Client: The target is rubredoxin: MIKTVTMYSVVCDRCGKTFIDEFNGIGAWLDEGTAKEQAMESEWAEIGDKHYCPDCYEFDDELDEYVPKKKGGSNERA

The starting nanobody is: QVQLQESGGGLVQAGGSLRLSCAASGSTSSIIAMGWYRQAPGKEREFVAGIFRSGRANYADSVKGRFTISRDNAKNTVYLQMNSLKPEDTAVYYCAVTTSLRPGLGLDSERFYDYWGQGTQVTVSS

The two are predicted to dock like this:
């Protein structure tokens, strides 16, 4: 029998990078909490319901909190 | 949008045992870690034990060897087996969980946890 399964990945909301466990090459898990635990062990962060890889957030000394790195200042044109 | 319900508290003689339970409901699929904190009268709330979804656990030094934390991921429930209880263990015990990735924080930091229960009283008589 072949069965479709739902899996969970952690993706950076700033740069689009998908978290991959470097030791086994796994980038998706059957369990959301496990995916998040693995990403947390690799220093990924959740800020305001969004997720960021280690390259896309920084510590703000004034807020004493981690914050997303700013994107380039662009005004969108639809 | 996680709700926590503690149970299993009560009155016990020194040297006795209790088992606390905390059942999580709501958006539980994203729970990364669950833990127990306690607050005695006139004291600040302190870490007791915490456990990741993987089963990796940490304990306060004051409870190591006497307390065991465990979890049932299918039931979204965390347990605290408390053996060799002492009068100093008398406190309100709070369940806590996190669903968030928080760099630089661990199981023994209150800021690590997003959701807290109402607490259950444990009283150890001499």
């Amino acid at each position: 029998m072949i069965k479709t399964v739902t899996m969970y990945s952690v993706v950076c909301d700033r740069c689009g990078k998908t978290f991959i466990d470097e030791f086994n090459g796994i980038g998706a898990w059957l369990d959301e909490g496990t995916a998040k635990e693995q990403a947390m062990e690799s220093e990924w962060a959740e800020i305001g319901d969004k997720h960021y890889c280690p390259d896309c957030y920084e510590f703000d000394d004034e807020l004493d909190e981690y914050v997303p790195k700013k994107k380039g200042g662009s005004n969108e044109r639809a | 949008q996680v709700q926590l319900q503690e149970s299993g508290g009560g009155l016990v003689q020194a040297g006795g045992s209790l088992r606390l339970s905390c059942a999580a409901s709501g958006s539980t699929s994203s729970i990364i870690a669950m833990g127990w904190y306690r607050q005695a009268p006139g004291k600040e709330r302190e870490f007791v034990a915490g456990i990741f979804r993987s089963g990796r656990a940490n304990y306060a030094d004051s409870v190591k060897g006497r307390f065991t934390i465990s979890r049932d991921n299918a039931k979204n429930t965390v347990y605290l087996q408390m053996n060799s209880l002492k009068p100093e263990d008398t406190a309100v015990y709070y369940c806590a969980v996190t669903t968030s990735l928080r760099p630089g924080l661990g199981l023994d930091s209150e800021r690590f946890y997003d959701y807290w229960g109402q607490g259950t009283q444990v009283t150890v008589s001499s």

How does it sit?

Consultant: Structures and outcomes here are computed, not measured, with each replacement's effect inferred from a prediction. Numbering runs sequentially along each chain. The binder's CDR1 and CDR2 meet the target's helix from Glu32 to Glu41, with binder Arg53 and Arg56 forming salt bridges to target Asp31 and Glu41. In CDR3, Leu101 nestles among target Lys36, Met40, Trp44, Ala45, Glu46 and His51.

Client: Binder Ser30 rests on target Glu32, and Ser54 hydrogen-bonds to target Glu37. If the incumbent, our best design so far, acquires Ser30Thr + Ser54Lys, which way does binding move?

Consultant: Sharply downward, by prediction. No reliable pose emerges, and either replacement could be responsible.

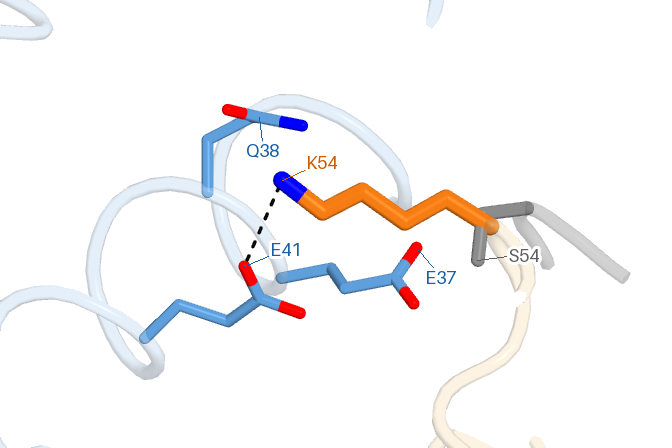
Ser54Lys near target Glu37, Gln38 and Glu41, with the old side chain gray, the new orange and the target blue. The close-ups each come from a single predicted structure, whose polar contacts are dashed; the text goes by what most predictions agree on, which may be fewer bonds.

Client: Binder Ile31 grazes target Gly33, and Arg102 grazes target Met40. Ile31Leu + Arg102Lys: gain, loss or wash?

Consultant: A large predicted loss. The binder cannot be placed with confidence, which those faint contacts don't explain.

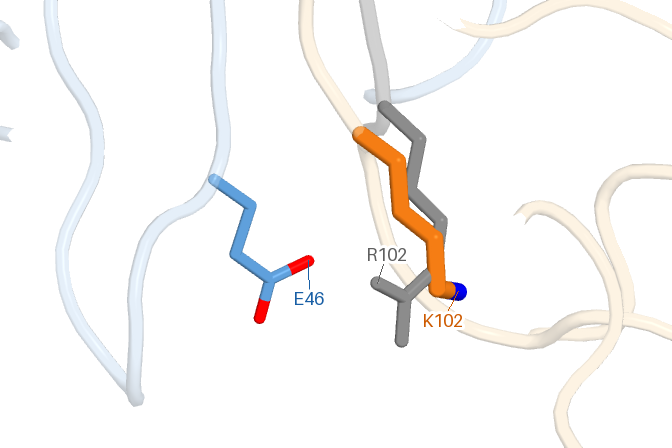
Arg102Lys near target Glu46.

Client: Binder Ser54 bonds to target Glu37, and Phe112 lies against target Met40. Would Ser54Lys + Phe112Lys bind weaker or stronger?

Consultant: Much weaker in the prediction, with no dependable pose. Losing serine's bond or putting charge against greasy methionine might each hurt.

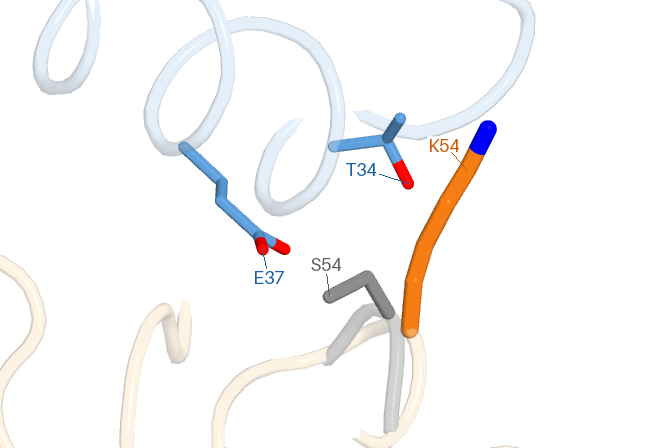
Ser54Lys with target Thr34 and Glu37, the variant overlaid on the earlier pose.

Client: Binder Thr98, in CDR3, has no lasting target contact. Which way does Thr98Asn move binding?

Consultant: Sharply upward, by prediction, making this the incumbent. Asn98 only brushes target Met40. Binder Leu101 adds target Ala39, while Ser30 and Phe52 each lose a contact. The effect may come indirectly, through loop shape.

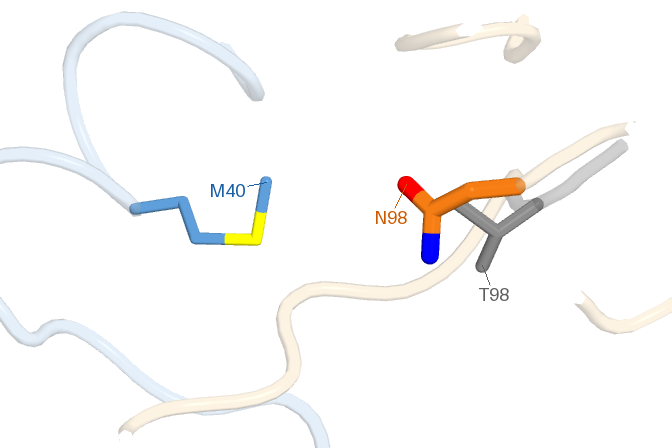
Thr98Asn beside target Met40.

Client: Binder Thr99 makes a backbone hydrogen bond to target Lys36, and Leu101 fills the pocket by target Met40 and Trp44. Thr99Tyr + Leu101Met: gain, loss or wash?

Consultant: A predicted gain, so both carry forward. Backbone bonds to target Lys36 and Glu46 persist, and Met101 reaches target Val10 while leaving Ala39. Binder Pro103 trades target Tyr57 and Tyr66 for Glu43 and Trp44. Flexible methionine may fit better, though the credit can't be divided.

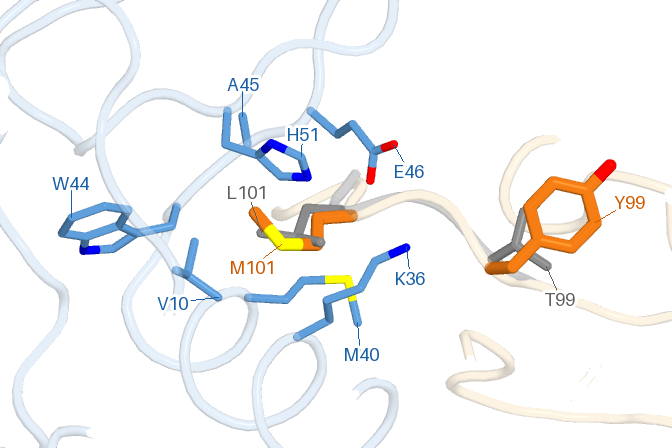
Leu101Met + Thr99Tyr with target Val10, Lys36, Met40, Trp44, Glu46 and His51.

Client: With binder Met101 in that pocket, would Met101Arg bind weaker or stronger?

Consultant: Far weaker, as modelled. The pose changes, with Arg101 forming a salt bridge to target Glu43 and lying against Pro54, Tyr57 and Tyr66. The pocket probably disfavors a buried charge.

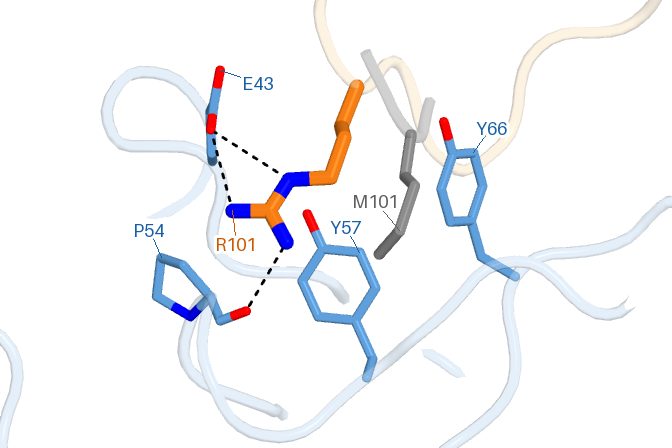
Met101Arg with target Glu43, Pro54, Tyr57 and Tyr66, the old binder overlaid on the new pose.

Client: Binder Met101 occupies the pocket, while Asp108 has no regular target contact. Where does Met101Tyr + Asp108Gly take binding?

Consultant: Steeply downward, by prediction. Tyr101 hydrogen-bonds to target His51 but misses Val10, and binder Pro103 leaves target Glu43 and Trp44. The ring may shift the loop, although Gly108 could contribute.

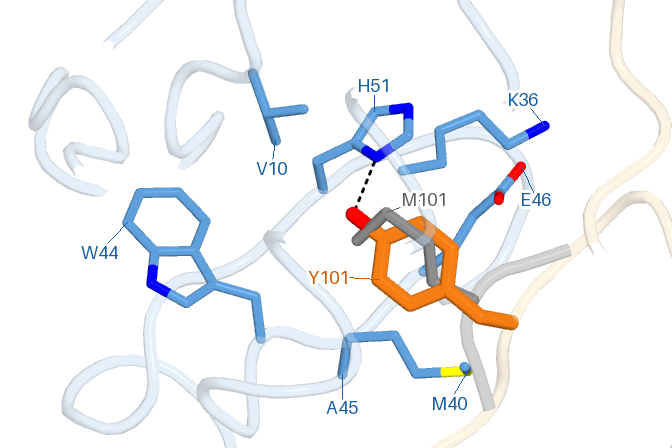
Met101Tyr among target Val10, Met40, Trp44 and His51.

Client: Binder Ser54 bonds to target Glu37, and Pro103 covers target Glu43, Trp44 and Ala45. Ser54Gly + Pro103Lys: gain, loss or wash?

Consultant: A heavy predicted loss, without a trustworthy pose. Removing serine's hydroxyl and proline's rigidity could both matter.

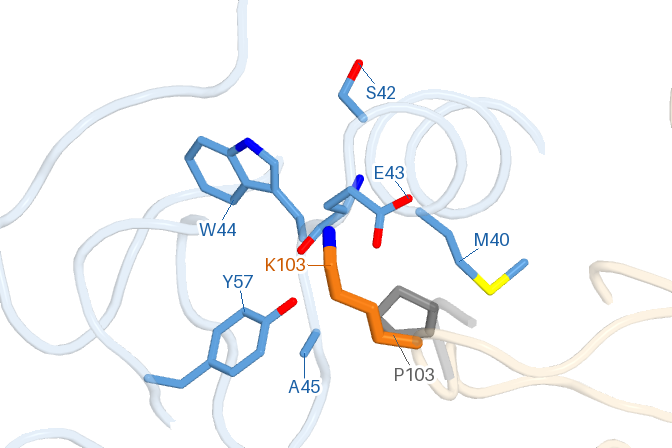
Pro103Lys near target Glu43, Trp44 and Ala45, the variant overlaid on the earlier pose.

Client: Binder Arg53 touches target Asp31, Gly33 and Glu37, next to Ser54's bonds to Glu37. Is Arg53Lys + Ser54Arg weaker or stronger?

Consultant: Weaker, by prediction. Lys53 keeps only target Asp31, while Arg54 touches Thr34 and Glu37, bonds to Gln38 and forms a salt bridge with Glu41. These apparently don't make up for the lost hydrogen bonds to Glu37.

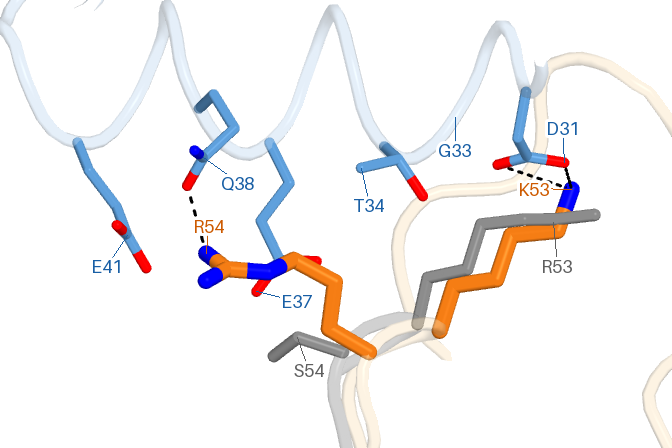
Arg53Lys + Ser54Arg with target Asp31, Thr34, Glu37, Gln38 and Glu41.

Client: Binder Met101 reaches target Val10, Trp44 and His51. Which way does Met101Ile move binding?

Consultant: Downward, as modelled. Ile101 keeps the backbone bonds to target Glu46 but loses all three of those contacts, so it is probably too short and branched to fill the pocket.

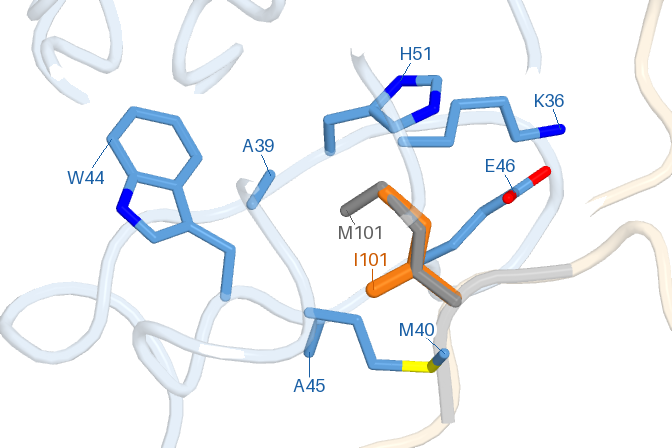
Met101Ile among target Met40, Trp44, Glu46 and His51.

Client: Binder Arg102 and Gly104 skim target Met40 and Glu43, respectively. Arg102Glu + Gly104Glu: gain, loss or wash?

Consultant: A predicted loss. Glu104 meets target Tyr66, but binder Met101 loses target Val10 and His51. Added negative charge may sit poorly against this acidic surface.

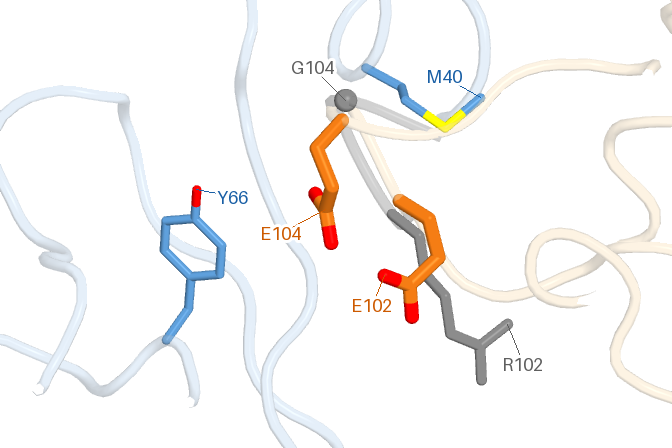
Arg102Glu + Gly104Glu with target Met40 and Tyr66.

Client: Binder Ile32 leans on target Lys36 and Glu37, and Ser54 bonds to Glu37. Is Ile32Met + Ser54Lys weaker or stronger?

Consultant: Much weaker, by prediction, with no credible pose. Every variant carrying Lys54 has ended this way, which casts suspicion on it without clearing Met32.

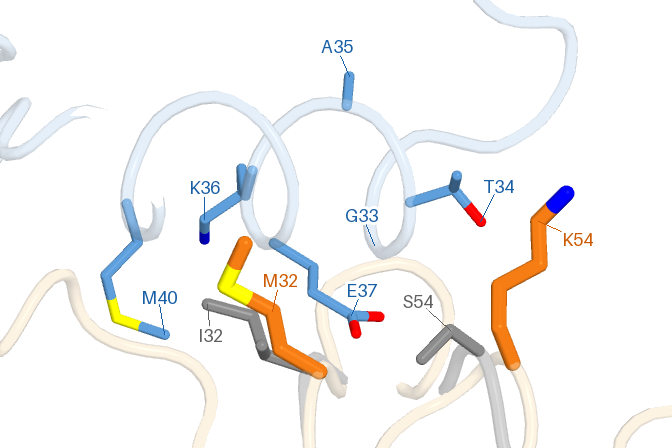
Ile32Met + Ser54Lys along target Gly33 to Met40, the variant overlaid on the earlier pose.

Client: Binder Ser29 hydrogen-bonds to target Glu32 and Gly33, and Tyr99 to target Lys36. Where does Ser29Gly + Tyr99Trp take binding?

Consultant: The prediction stays about flat, so the incumbent remains. The Glu32 bond goes, but the backbone bonds to Gly33 and Lys36 survive and may matter more.

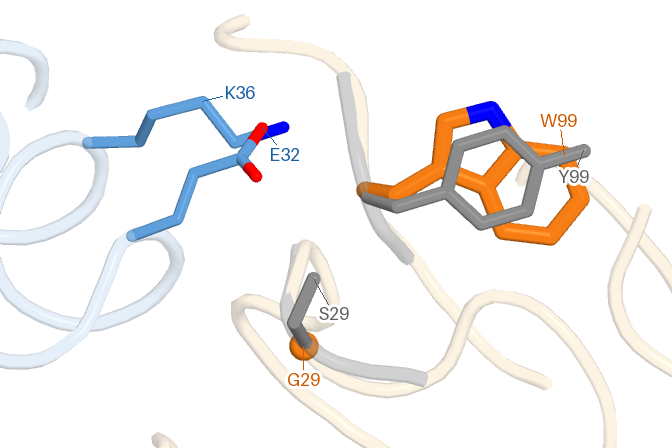
Ser29Gly + Tyr99Trp with target Glu32 and Lys36.

Client: Binder Arg53 pairs with target Asp31, and Met101 fills the pocket. Arg53Ser + Met101Phe: gain, loss or wash?

Consultant: A large predicted loss, and the placement is uncertain. Removing the salt bridge or forcing a ring into the pocket could each explain it.

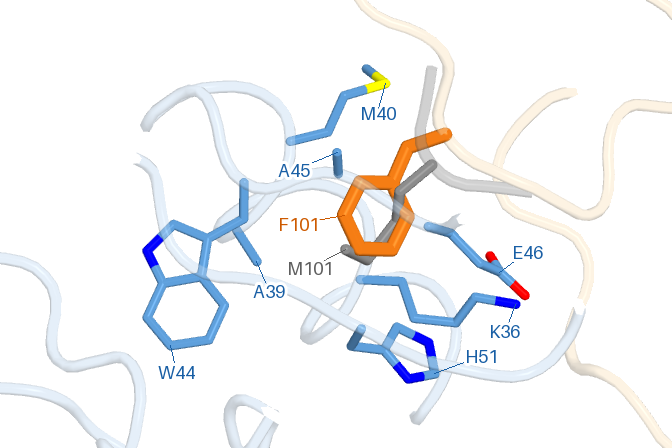
Met101Phe among target Met40, Trp44, Glu46 and His51.

Client: Binder Ile32 contacts target Lys36 and Glu37, and Tyr99 bonds to Lys36. Is Ile32Leu + Tyr99Leu weaker or stronger?

Consultant: Far weaker, as modelled. Leu32 trades target Glu37 for Gly33 and Met40, Leu99 loses the backbone bond, and binder Ser29 loses both its hydrogen bonds. The loops may sit less snugly on the helix.

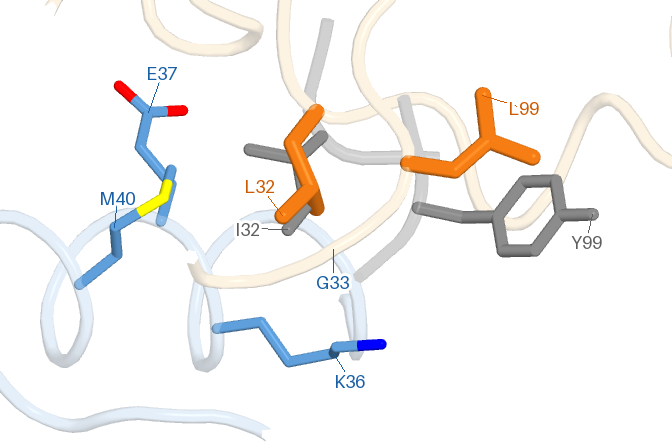
Ile32Leu + Tyr99Leu with target Gly33, Lys36, Glu37 and Met40.

Client: Binder Arg102 hardly reaches target Met40. Which way does Arg102Trp move binding?

Consultant: Essentially nowhere, by prediction, and the incumbent stays. Trp102 merely grazes target Met40 and Glu46, suggesting a peripheral position with room for bulk.

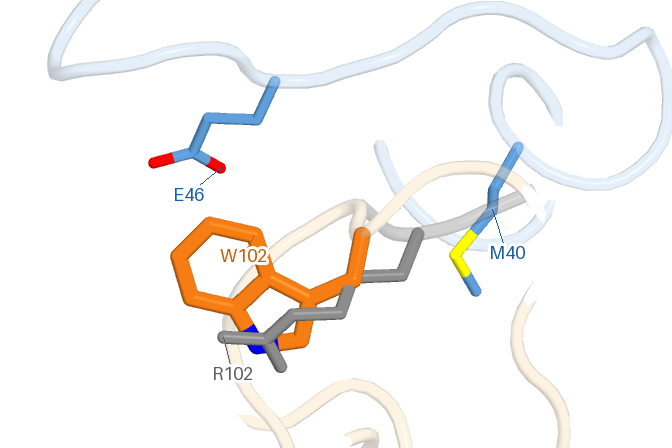
Arg102Trp near target Met40 and Glu46.

Client: Binder Ser54 bonds to target Glu37 through backbone and side chain. Ser54His: gain, loss or wash?

Consultant: A large predicted loss. His54 rests on target Thr34 and makes neither bond. As a lone replacement, it supports the idea that a small hydroxyl side chain suits this spot.

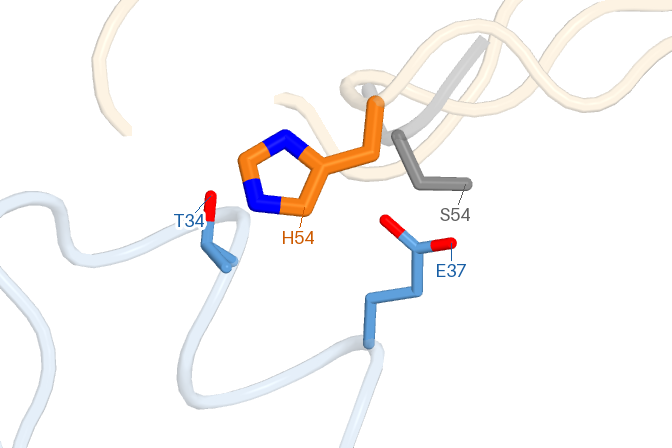
Ser54His with target Thr34 and Glu37.

Client: Binder Tyr99 bonds to target Lys36, and Ser100 brushes target Met40 and Glu46. Is Tyr99Val + Ser100Ile weaker or stronger?

Consultant: Stronger, by prediction, and it becomes the incumbent. Val99 keeps the backbone bond, Ile100 settles against target Glu46, and binder Ser30 gains a hydrogen bond to target Glu32. Both new residues are beta-branched and may steady an extended backbone, but neither is isolated.

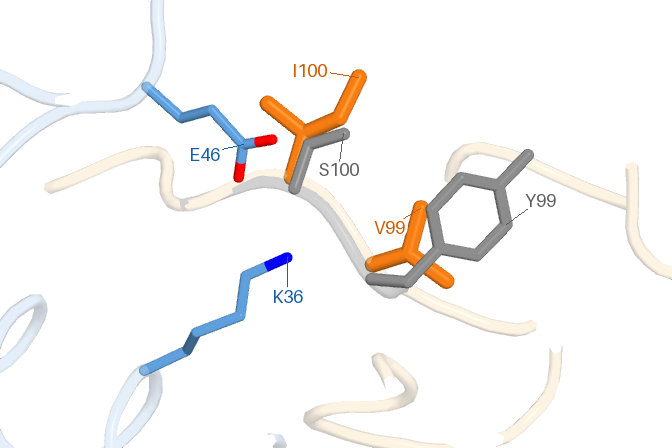
Tyr99Val + Ser100Ile with target Lys36 and Glu46.

Client: Binder Met101 still sits by target Ala39, Met40 and Trp44. Where does Met101Tyr alone take binding?

Consultant: Sharply downward, as modelled. Tyr101 bonds to target His51, but binder Pro103 again leaves target Glu43 and Trp44, and Ile32 loses target Met40. The ring probably displaces the loop, costing more than its new bond returns.

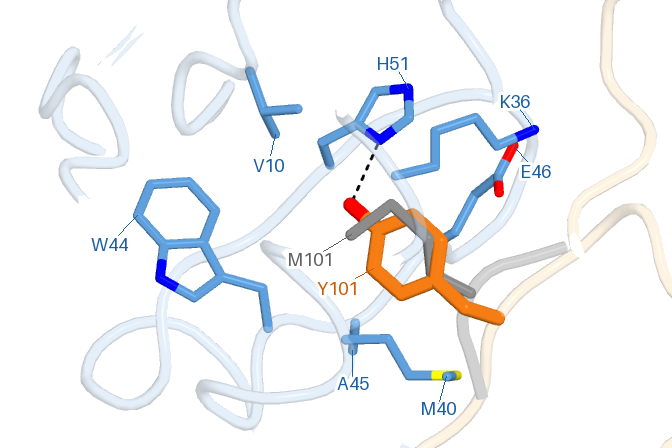
Met101Tyr among target Met40, Trp44, Glu46 and His51.

Client: Which design comes out best overall?

Consultant: It carries Thr98Asn + Thr99Val + Ser100Ile + Leu101Met, has a confidently modelled interface and is predicted to bind far better than the start. Its sequence is: QVQLQESGGGLVQAGGSLRLSCAASGSTSSIIAMGWYRQAPGKEREFVAGIFRSGRANYADSVKGRFTISRDNAKNTVYLQMNSLKPEDTAVYYCAVNVIMRPGLGLDSERFYDYWGQGTQVTVSS

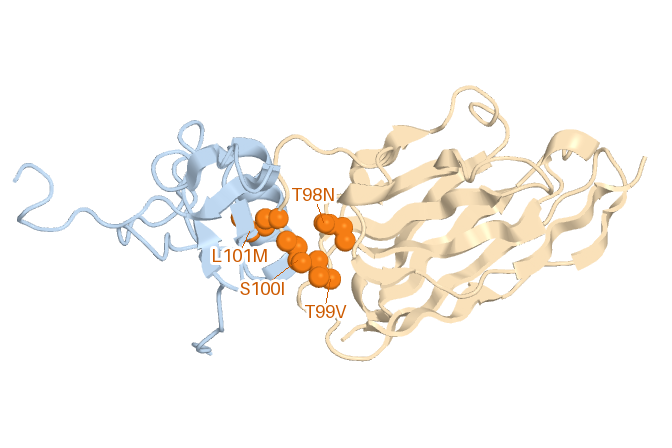
The final complex, with the target pale blue, the binder pale orange and the changed side chains as orange spheres.

Client: What does this target want from a binder?

Consultant: The predictions favor a flexible, nonpolar side chain at binder position 101, filling the pocket by target Met40, Trp44 and His51 while its backbone bonds to Glu46. Methionine serves well there; isoleucine, rings and charge fare worse. Beside it, they favor Asn98, Ile100 and a residue at 99 that preserves the backbone bond to target Lys36.

Along the helix, they favor keeping binder Ser54 on target Glu37. Binder Arg53 on target Asp31 and the nonpolar contacts of Ile32, Pro103 and Phe112 also look worth keeping, though these changed only in pairs. Avoid bulk at 54, be wary of extra acid in CDR3, and don't assume a new polar bond compensates for a disturbed fit.